Fitting a helical minibinder to a CoA-binding domain

How does a helix grip a surface made largely of loops? This site, on a CoA-binding domain-containing protein from Thraustochytriaceae, mixes glycines and prolines with hydrophobic and charged side chains. A binder has to cover nonpolar surface while giving the polar groups it buries something in return for the water they lose.

Target sequence: MSLIQDFLACDSFAVVGASSDRNKFGNKCLRKYMEKGLEVVPIHPKETTVEGLAVKQLKDLENPANIGVSIVTPPSVTVKVIEEAKSLGFTHLWLQPGAESTEVVQKANDLGLELIYGGPCILVTLGNNPLKKMLVGKTCAIS

Starting minibinder, 88 residues long: GIPELRRITSALFKKAFALDERMDPYKDRIRELERLMAESGGNGNFMEWLRQKMENQRKVRKLGRKRAPVTRQIYMVMYMLQQALAAQ

The predicted pose of the binder on its target:
Amino acid sequence: MSLIQDFLACDSFAVVGASSDRNKFGNKCLRKYMEKGLEVVPIHPKETTVEGLAVKQLKDLENPANIGVSIVTPPSVTVKVIEEAKSLGFTHLWLQPGAESTEVVQKANDLGLELIYGGPCILVTLGNNPLKKMLVGKTCAIS
Amino acid sequence: GIPELRRITSALFKKAFALDERMDPYKDRIRELERLMAESGGNGNFMEWLRQKMENQRKVRKLGRKRAPVTRQIYMVMYMLQQALAAQ
């Protein structure tokens, strides 16, 4: 079973970097999980509610081994997020494009974590290739 | 190829993150000013807070004009990357 298949088999999901700003990719990822009817929790240091969902912290989630964590943060923050995730027992970690760096990958190796990284995008995996639709809509003013 | 598309995607997201980080304090201040204006009932400092709100909104718009093309570039490069990964 691939890392992606294992991730998608989780009982529920969390999005780290899920801000209320719909222009940010953390929000887009959160909304994609909601659109597909998957149980998802927004994780954010300052927000209290995002898209009608109560914001939590990773430490507040139960059964971390059954939770898939989408990480949509700058690499310097991502390093801290994966350290916290390891210490809390999360094992299904998906770094969105832009969240990774050589340092992040090295840290994951040091921690014994297997990451989804290097290009795979949860927005594409969960749906009808929304990147093409978003691109066409912006250039052609399509609904 | 794929290594170049990954590097470009990463760089564009870093640029987007940096612009968002620059805008966030102005957005935070706008929210605080809106709270202050709502609590004041339109007396005292209301007009000064409105002026400050408008100044912060101007800064957000200026940064937003830089941010919008970055989003379009991200969509394009990520689309190309996903197509390249699927063809592999």

All structures and binding effects here are computed, and none is an experimental measurement. Each variant is made from the parent sequence, the best design so far, and replaces it only by outperforming it. Mutations are always in the binder.

What happens when Asp20 changes to Glu?

Prediction: The effect is positive, and Glu20 joins the parent sequence. Both acids, on the binder's first helix, rest against target Lys24. Elsewhere, binder Arg67 gains a salt bridge to target Asp21, and binder Tyr75 loses contact with target Lys138. The extra methylene may let the interface settle differently, but the local contact does not explain the gain.

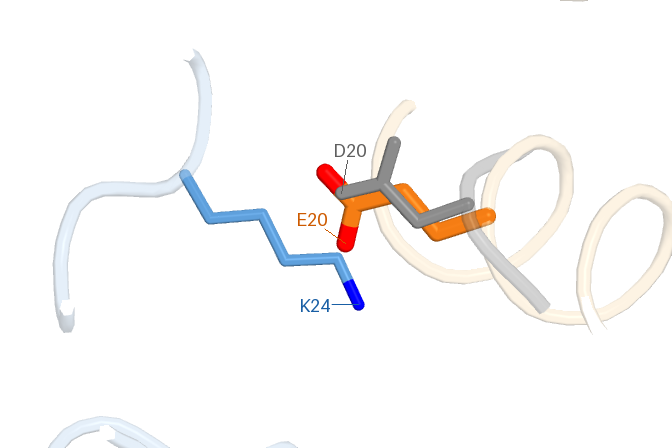
Asp20 to Glu beside target Lys24, with the old side chain gray, the new one orange and the target blue. Here and below, any dashes link polar atoms that lie close in one sampled model; only those that persist from model to model count as bonds in the text.

What about returning Glu20 to Asp while changing Gln82 to Glu?

Prediction: The pair is neutral in silico and is not kept. Asp20 still meets target Lys24. On the second helix, residue 82 stays against target Val124 but loses its hydrogen bond to the target's Gly119 backbone. The binder shifts, and its Arg6 bonds to that backbone instead, so gains and losses may cancel.

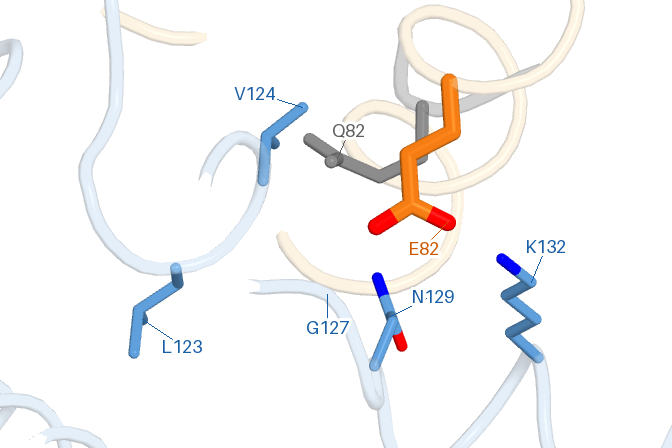
Gln82 to Glu near target Leu123, Val124 and Gly127, with the old binder overlaid on the new pose.

How do Thr9 to Leu and Phe13 to Met fare together?

Prediction: Predicted affinity increases, and both mutations are carried forward. Thr9 only grazes target Pro97, whereas Leu9 lies against Pro97 and Cys121. Met13 keeps the phenylalanine's contacts with target Phe25 and Pro97 but gives up Gly98, which binder Ser10 and Lys14 pick up as the pose shifts. A larger hydrophobe and a flexible neighbor may seat the first helix better, though neither can be credited alone.

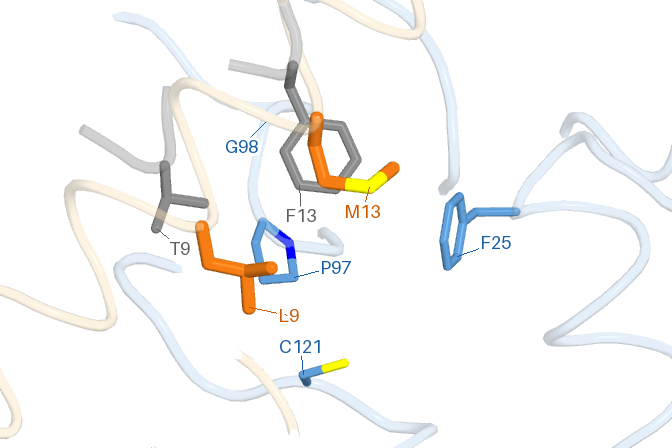
Thr9 to Leu and Phe13 to Met with target Phe25, Pro97, Gly98 and Cys121.

What follows from Ser10 to Asn and Arg31 to Asp?

Prediction: Modelled affinity holds steady. Asparagine, another compact polar residue, preserves serine's hydrogen bond to the backbone of target Gly98. Position 31, farther along the first helix, has no lasting target contact with either charge.

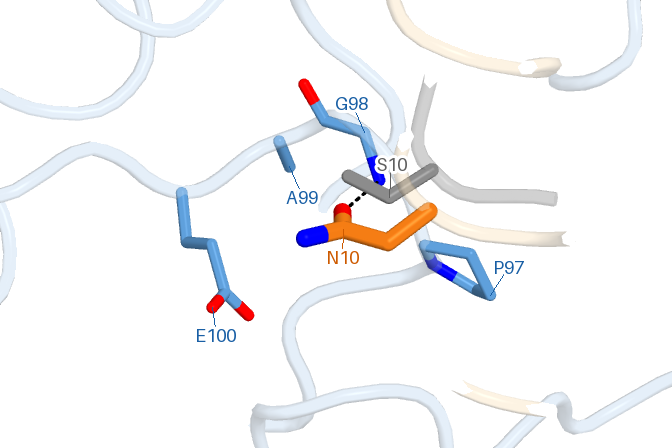
Ser10 to Asn beside the target loop from Pro97 to Glu100.

What if the mutations are Phe17 to Val and Arg31 to Val?

Prediction: The variant severely underperforms in silico, and no reliable bound arrangement emerges. In the parent sequence, Phe17 spans target Val72, Thr73, Pro74 and Gly98, a reach valine cannot match. Since Arg31 has no steady partner, losing the ring is the likelier cause, although two beta-branched valines could also weaken the helix.

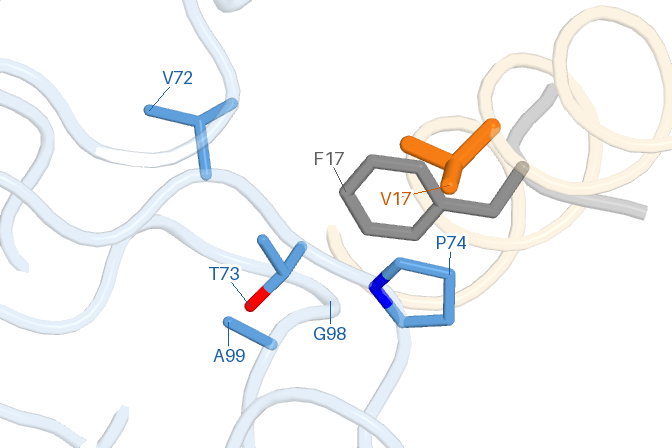
Phe17 to Val, overlaid on the parent pose, near target Val72, Thr73, Pro74 and Gly98.

How does the binder respond to Arg6 to Tyr with Gln82 to Glu?

Prediction: This variant outperforms the parent sequence in silico and takes its place. Arg6 touches target Gly119, while Tyr6 covers Gly118, Gly119 and Pro120. Glycines leave their backbone exposed, plausibly offering a good bed for a flat ring. Residue 82 keeps target Val124 and loses Asn128. The contacts point toward tyrosine, but no variant tests it alone.

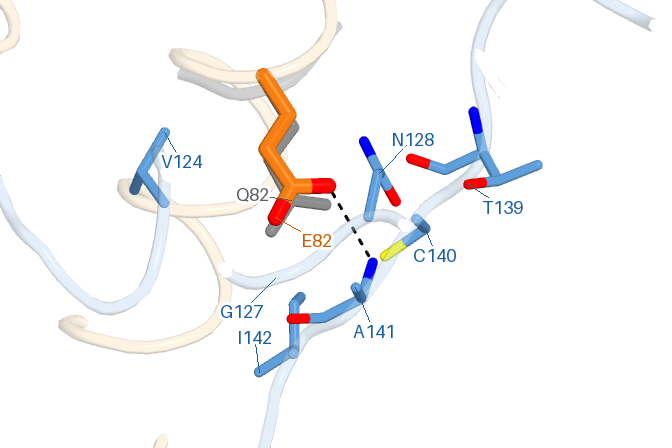
Gln82 to Glu with target Val124, Gly127 and Asn128.

What comes of Met13 to Lys plus Glu20 to Leu?

Prediction: Predicted affinity decreases sharply, and the binder sits differently. Met13's contacts with target Phe25 and Pro97 disappear, leaving Lys13 brushing target Glu114. Residue 20 moves from target Lys24 to Ser101 and Thr102. Burying a charge in a nonpolar patch is probably costly, but removing the acid beside a lysine may contribute too.

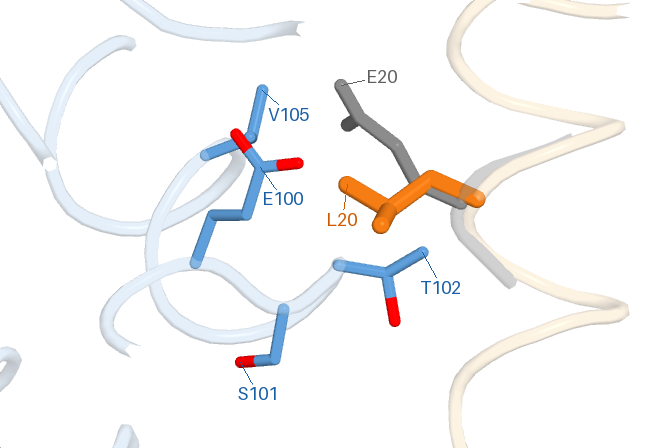
Glu20 to Leu near target Ser101 and Thr102, with the old binder overlaid on the new pose.

What do Gln83 to Asn and Ala87 to Met do?

Prediction: They are predicted to be neutral. Both positions lie toward the end of the second helix and make no persistent target contact before or after, which probably explains the tolerance.

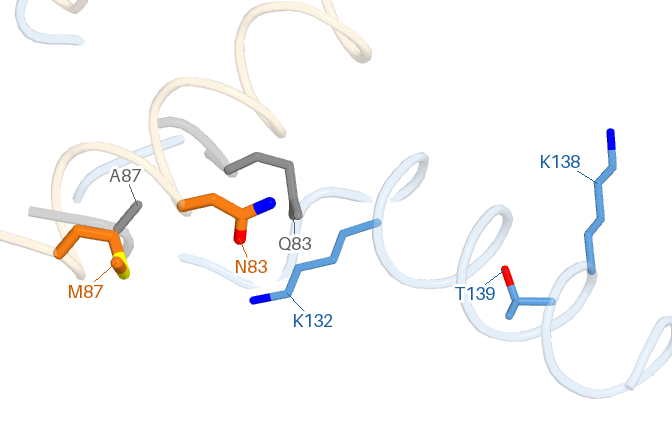
Gln83 to Asn and Ala87 to Met with target Lys132, Lys138 and Thr139.

How about Met78 to Ile, with Glu82 back to Gln?

Prediction: Computed affinity is essentially unchanged. Isoleucine meets target Leu123 and Val124 just as methionine does, suggesting that this patch accepts different hydrophobic shapes. Gln82 retains target Val124 and regains Asn128, with no net benefit for the pair.

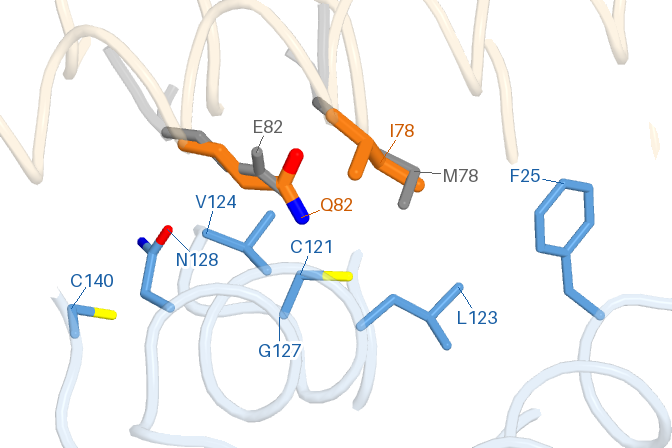
Met78 to Ile and Glu82 to Gln near target Leu123, Val124 and Asn128.

What is the effect of Ser10 to Val and Glu20 to Arg?

Prediction: The predicted effect is strongly negative, and the binder cannot be placed with any certainty. Valine lacks the hydroxyl that Ser10 offers the target's Gly98 backbone, while arginine would put a positive charge beside target Lys24. Either could be responsible.

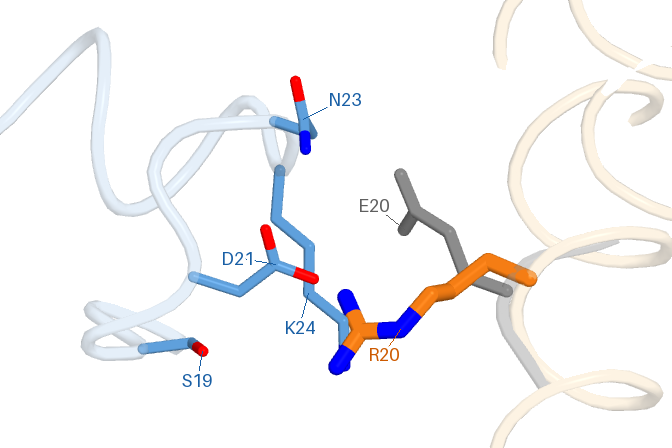
Glu20 to Arg, overlaid on the parent pose, near target Asp21, Asn23 and Lys24.

Where do Leu9 to Gln and Glu20 to Asp lead?

Prediction: The variant roughly matches the parent sequence in silico. Gln9 preserves leucine's contact with target Pro97 and adds a hydrogen bond to the Gly119 backbone, while Asp20 stays against target Lys24. Binder Ser10 loses its bond to target Gly98, and binder Arg67 trades packing against target Asn23 for a backbone hydrogen bond. These exchanges may balance out.

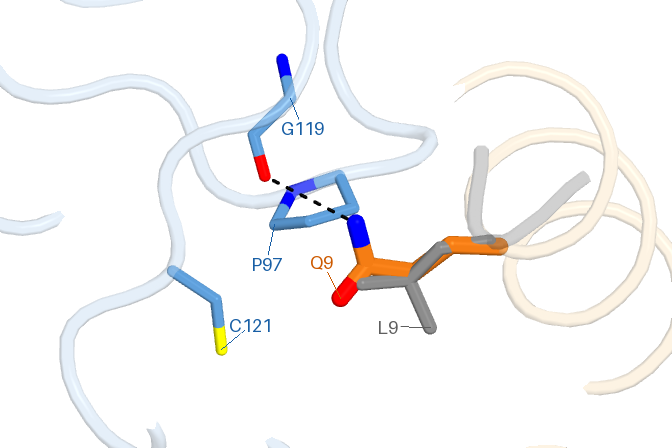
Leu9 to Gln with target Pro97, Gly119 and Cys121.

What happens with Glu20 to Trp and Asp24 to Glu?

Prediction: The pair is predicted to be highly deleterious, leaving no convincing pose. In the parent sequence both residues engage target Lys24, Glu20 through packing and Asp24 through a salt bridge. Bulky, uncharged tryptophan seems more disruptive than a lengthened acid, though the two are not tested separately.

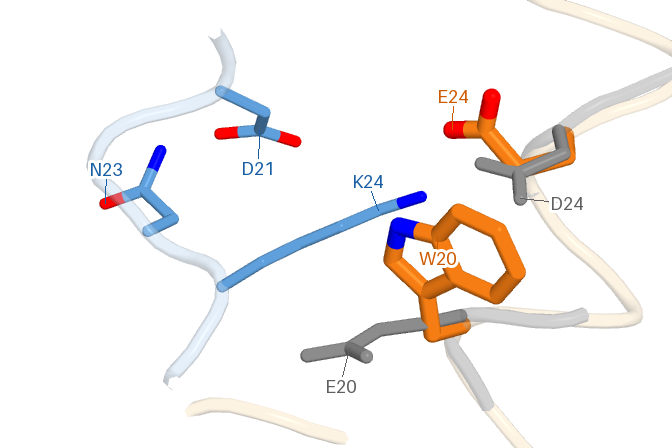
Glu20 to Trp and Asp24 to Glu, overlaid on the parent pose, near target Asp21, Asn23 and Lys24.

What does Asp24 to Arg do on its own?

Prediction: The predicted effect is neutral. The salt bridge to target Lys24 vanishes, and arginine finds no steady partner. Binder Lys27 and Arg31 also end up near like charges, target Lys24 and Lys46 respectively. The contacts do not explain this tolerance, though water may screen these charges.

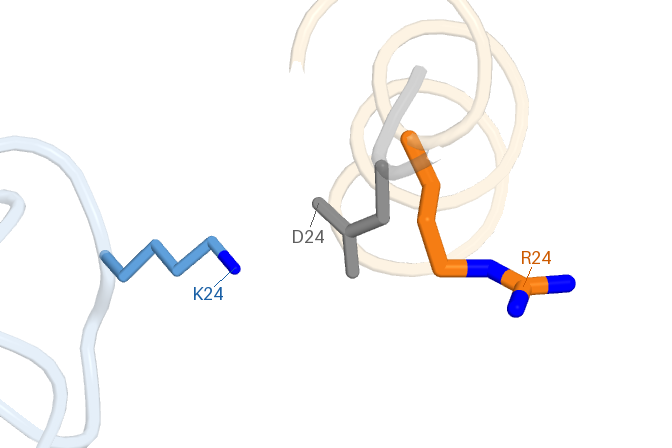
Asp24 to Arg beside target Lys24.

How does Lys14 to Thr fare?

Prediction: Expected affinity stays about level. Lysine lies against target Gly98 and hydrogen bonds to the Glu100 backbone, while the shorter threonine scarcely reaches Gly98. Binder Ser10 also loses its hydrogen bond, and binder Tyr75 its contact with target Phe25. These interactions appear dispensable here.

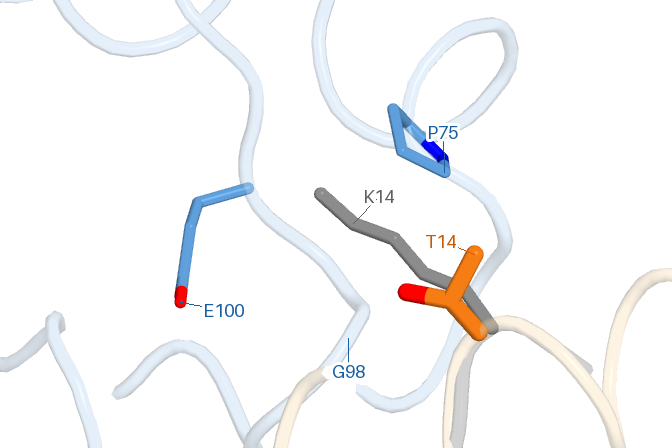
Lys14 to Thr with target Pro75, Gly98 and Glu100.

What results from Ser10 to His and Glu82 to Leu?

Prediction: Predicted affinity decreases greatly. Yet His10 keeps the bond to the target's Gly98 backbone and adds packing against Gly98 and Glu100, while Leu82 extends from target Val124 to Gly127 and Asn128. Binder Lys14 loses its bond to target Glu100, but that loss is tolerated in the Thr14 variant. The contacts leave this result unexplained.

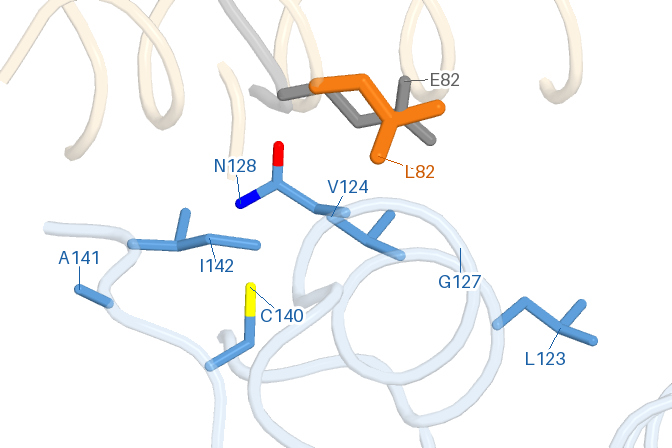
Glu82 to Leu near target Val124, Gly127 and Asn128.

What about Asp28 to Gln?

Prediction: The mutation is predicted to be neutral. It removes a salt bridge between the first helix and target Lys46, and glutamine makes no lasting contact in its place. Such ion pairs may gain little over the hydration each partner enjoys alone.

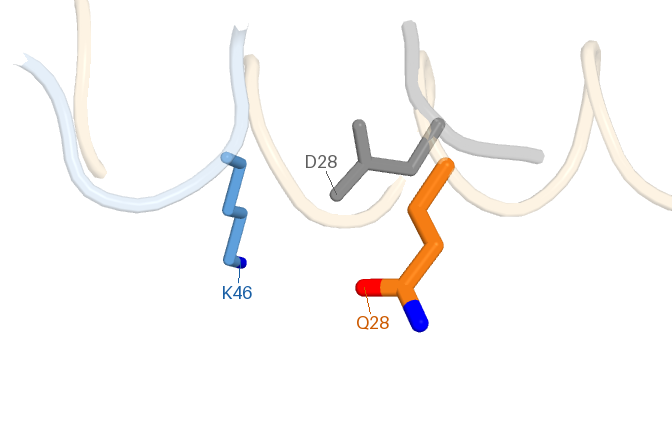
Asp28 to Gln beside target Lys46.

How do Asp28 to Ser and Met78 to Asn fare?

Prediction: The variant underperforms in silico. Ser28 forfeits the salt bridge to target Lys46, and Asn78 keeps target Val124 but loses Leu123. Because Gln28 loses the same bridge harmlessly, the likelier cause is position 78, where a short polar amide now faces a hydrophobic patch.

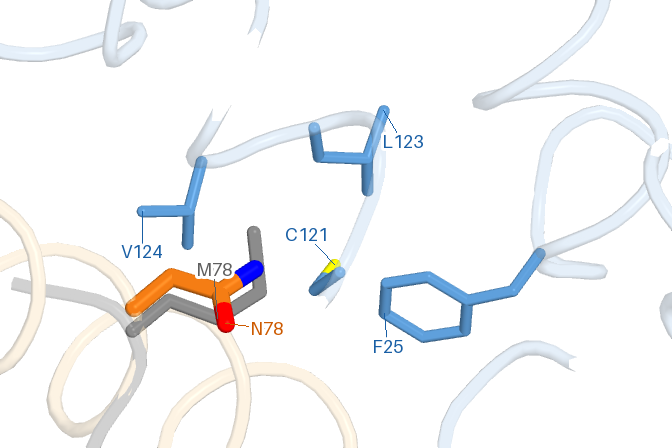
Met78 to Asn with target Phe25, Cys121, Leu123 and Val124.

The best design combines Arg6 to Tyr, Thr9 to Leu, Phe13 to Met, Asp20 to Glu and Gln82 to Glu. It far outperforms the starting design in silico, and its interface is predicted with confidence.

Final sequence: GIPELYRILSALMKKAFALEERMDPYKDRIRELERLMAESGGNGNFMEWLRQKMENQRKVRKLGRKRAPVTRQIYMVMYMLEQALAAQ

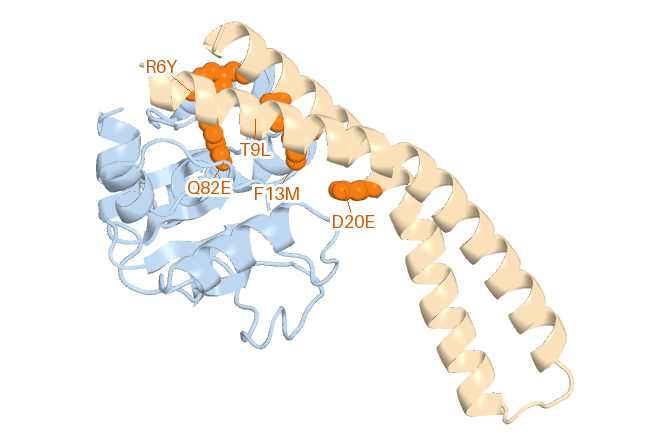
The final complex, with the target pale blue, the binder pale orange and the mutated side chains as orange spheres.

The predictions favor a first helix that lays aromatic and hydrophobic side chains along the target: Tyr6 over target Gly118 to Pro120, Leu9 on target Pro97, Met13 against target Phe25 and Pro97, and Phe17 across target Val72 to Pro74. Position 9 also accepts glutamine, at least alongside Asp20. Position 10 suits a compact polar residue, serine or asparagine, near target Gly98. Position 20 suits an acid beside target Lys24, with glutamate ahead in the only direct comparison.

On the second helix, the predictions favor methionine or isoleucine at position 78 against target Leu123 and Val124, and accept glutamate or glutamine at 82. Binder Thr71, Ile74 and Tyr75 also contact target Phe25, but their preferences are untested. The salt bridges from binder positions 24 and 28 appear individually optional, and positions 14, 31, 83 and 87 show room for change.

The predictions argue against shrinking Phe17, putting a charge at 13, placing a short polar residue at 78, abandoning the acid at 20, or using valine at 10 or histidine at 10 with leucine at 82. Each warning comes from a paired mutation, so the blame on any single residue remains an inference.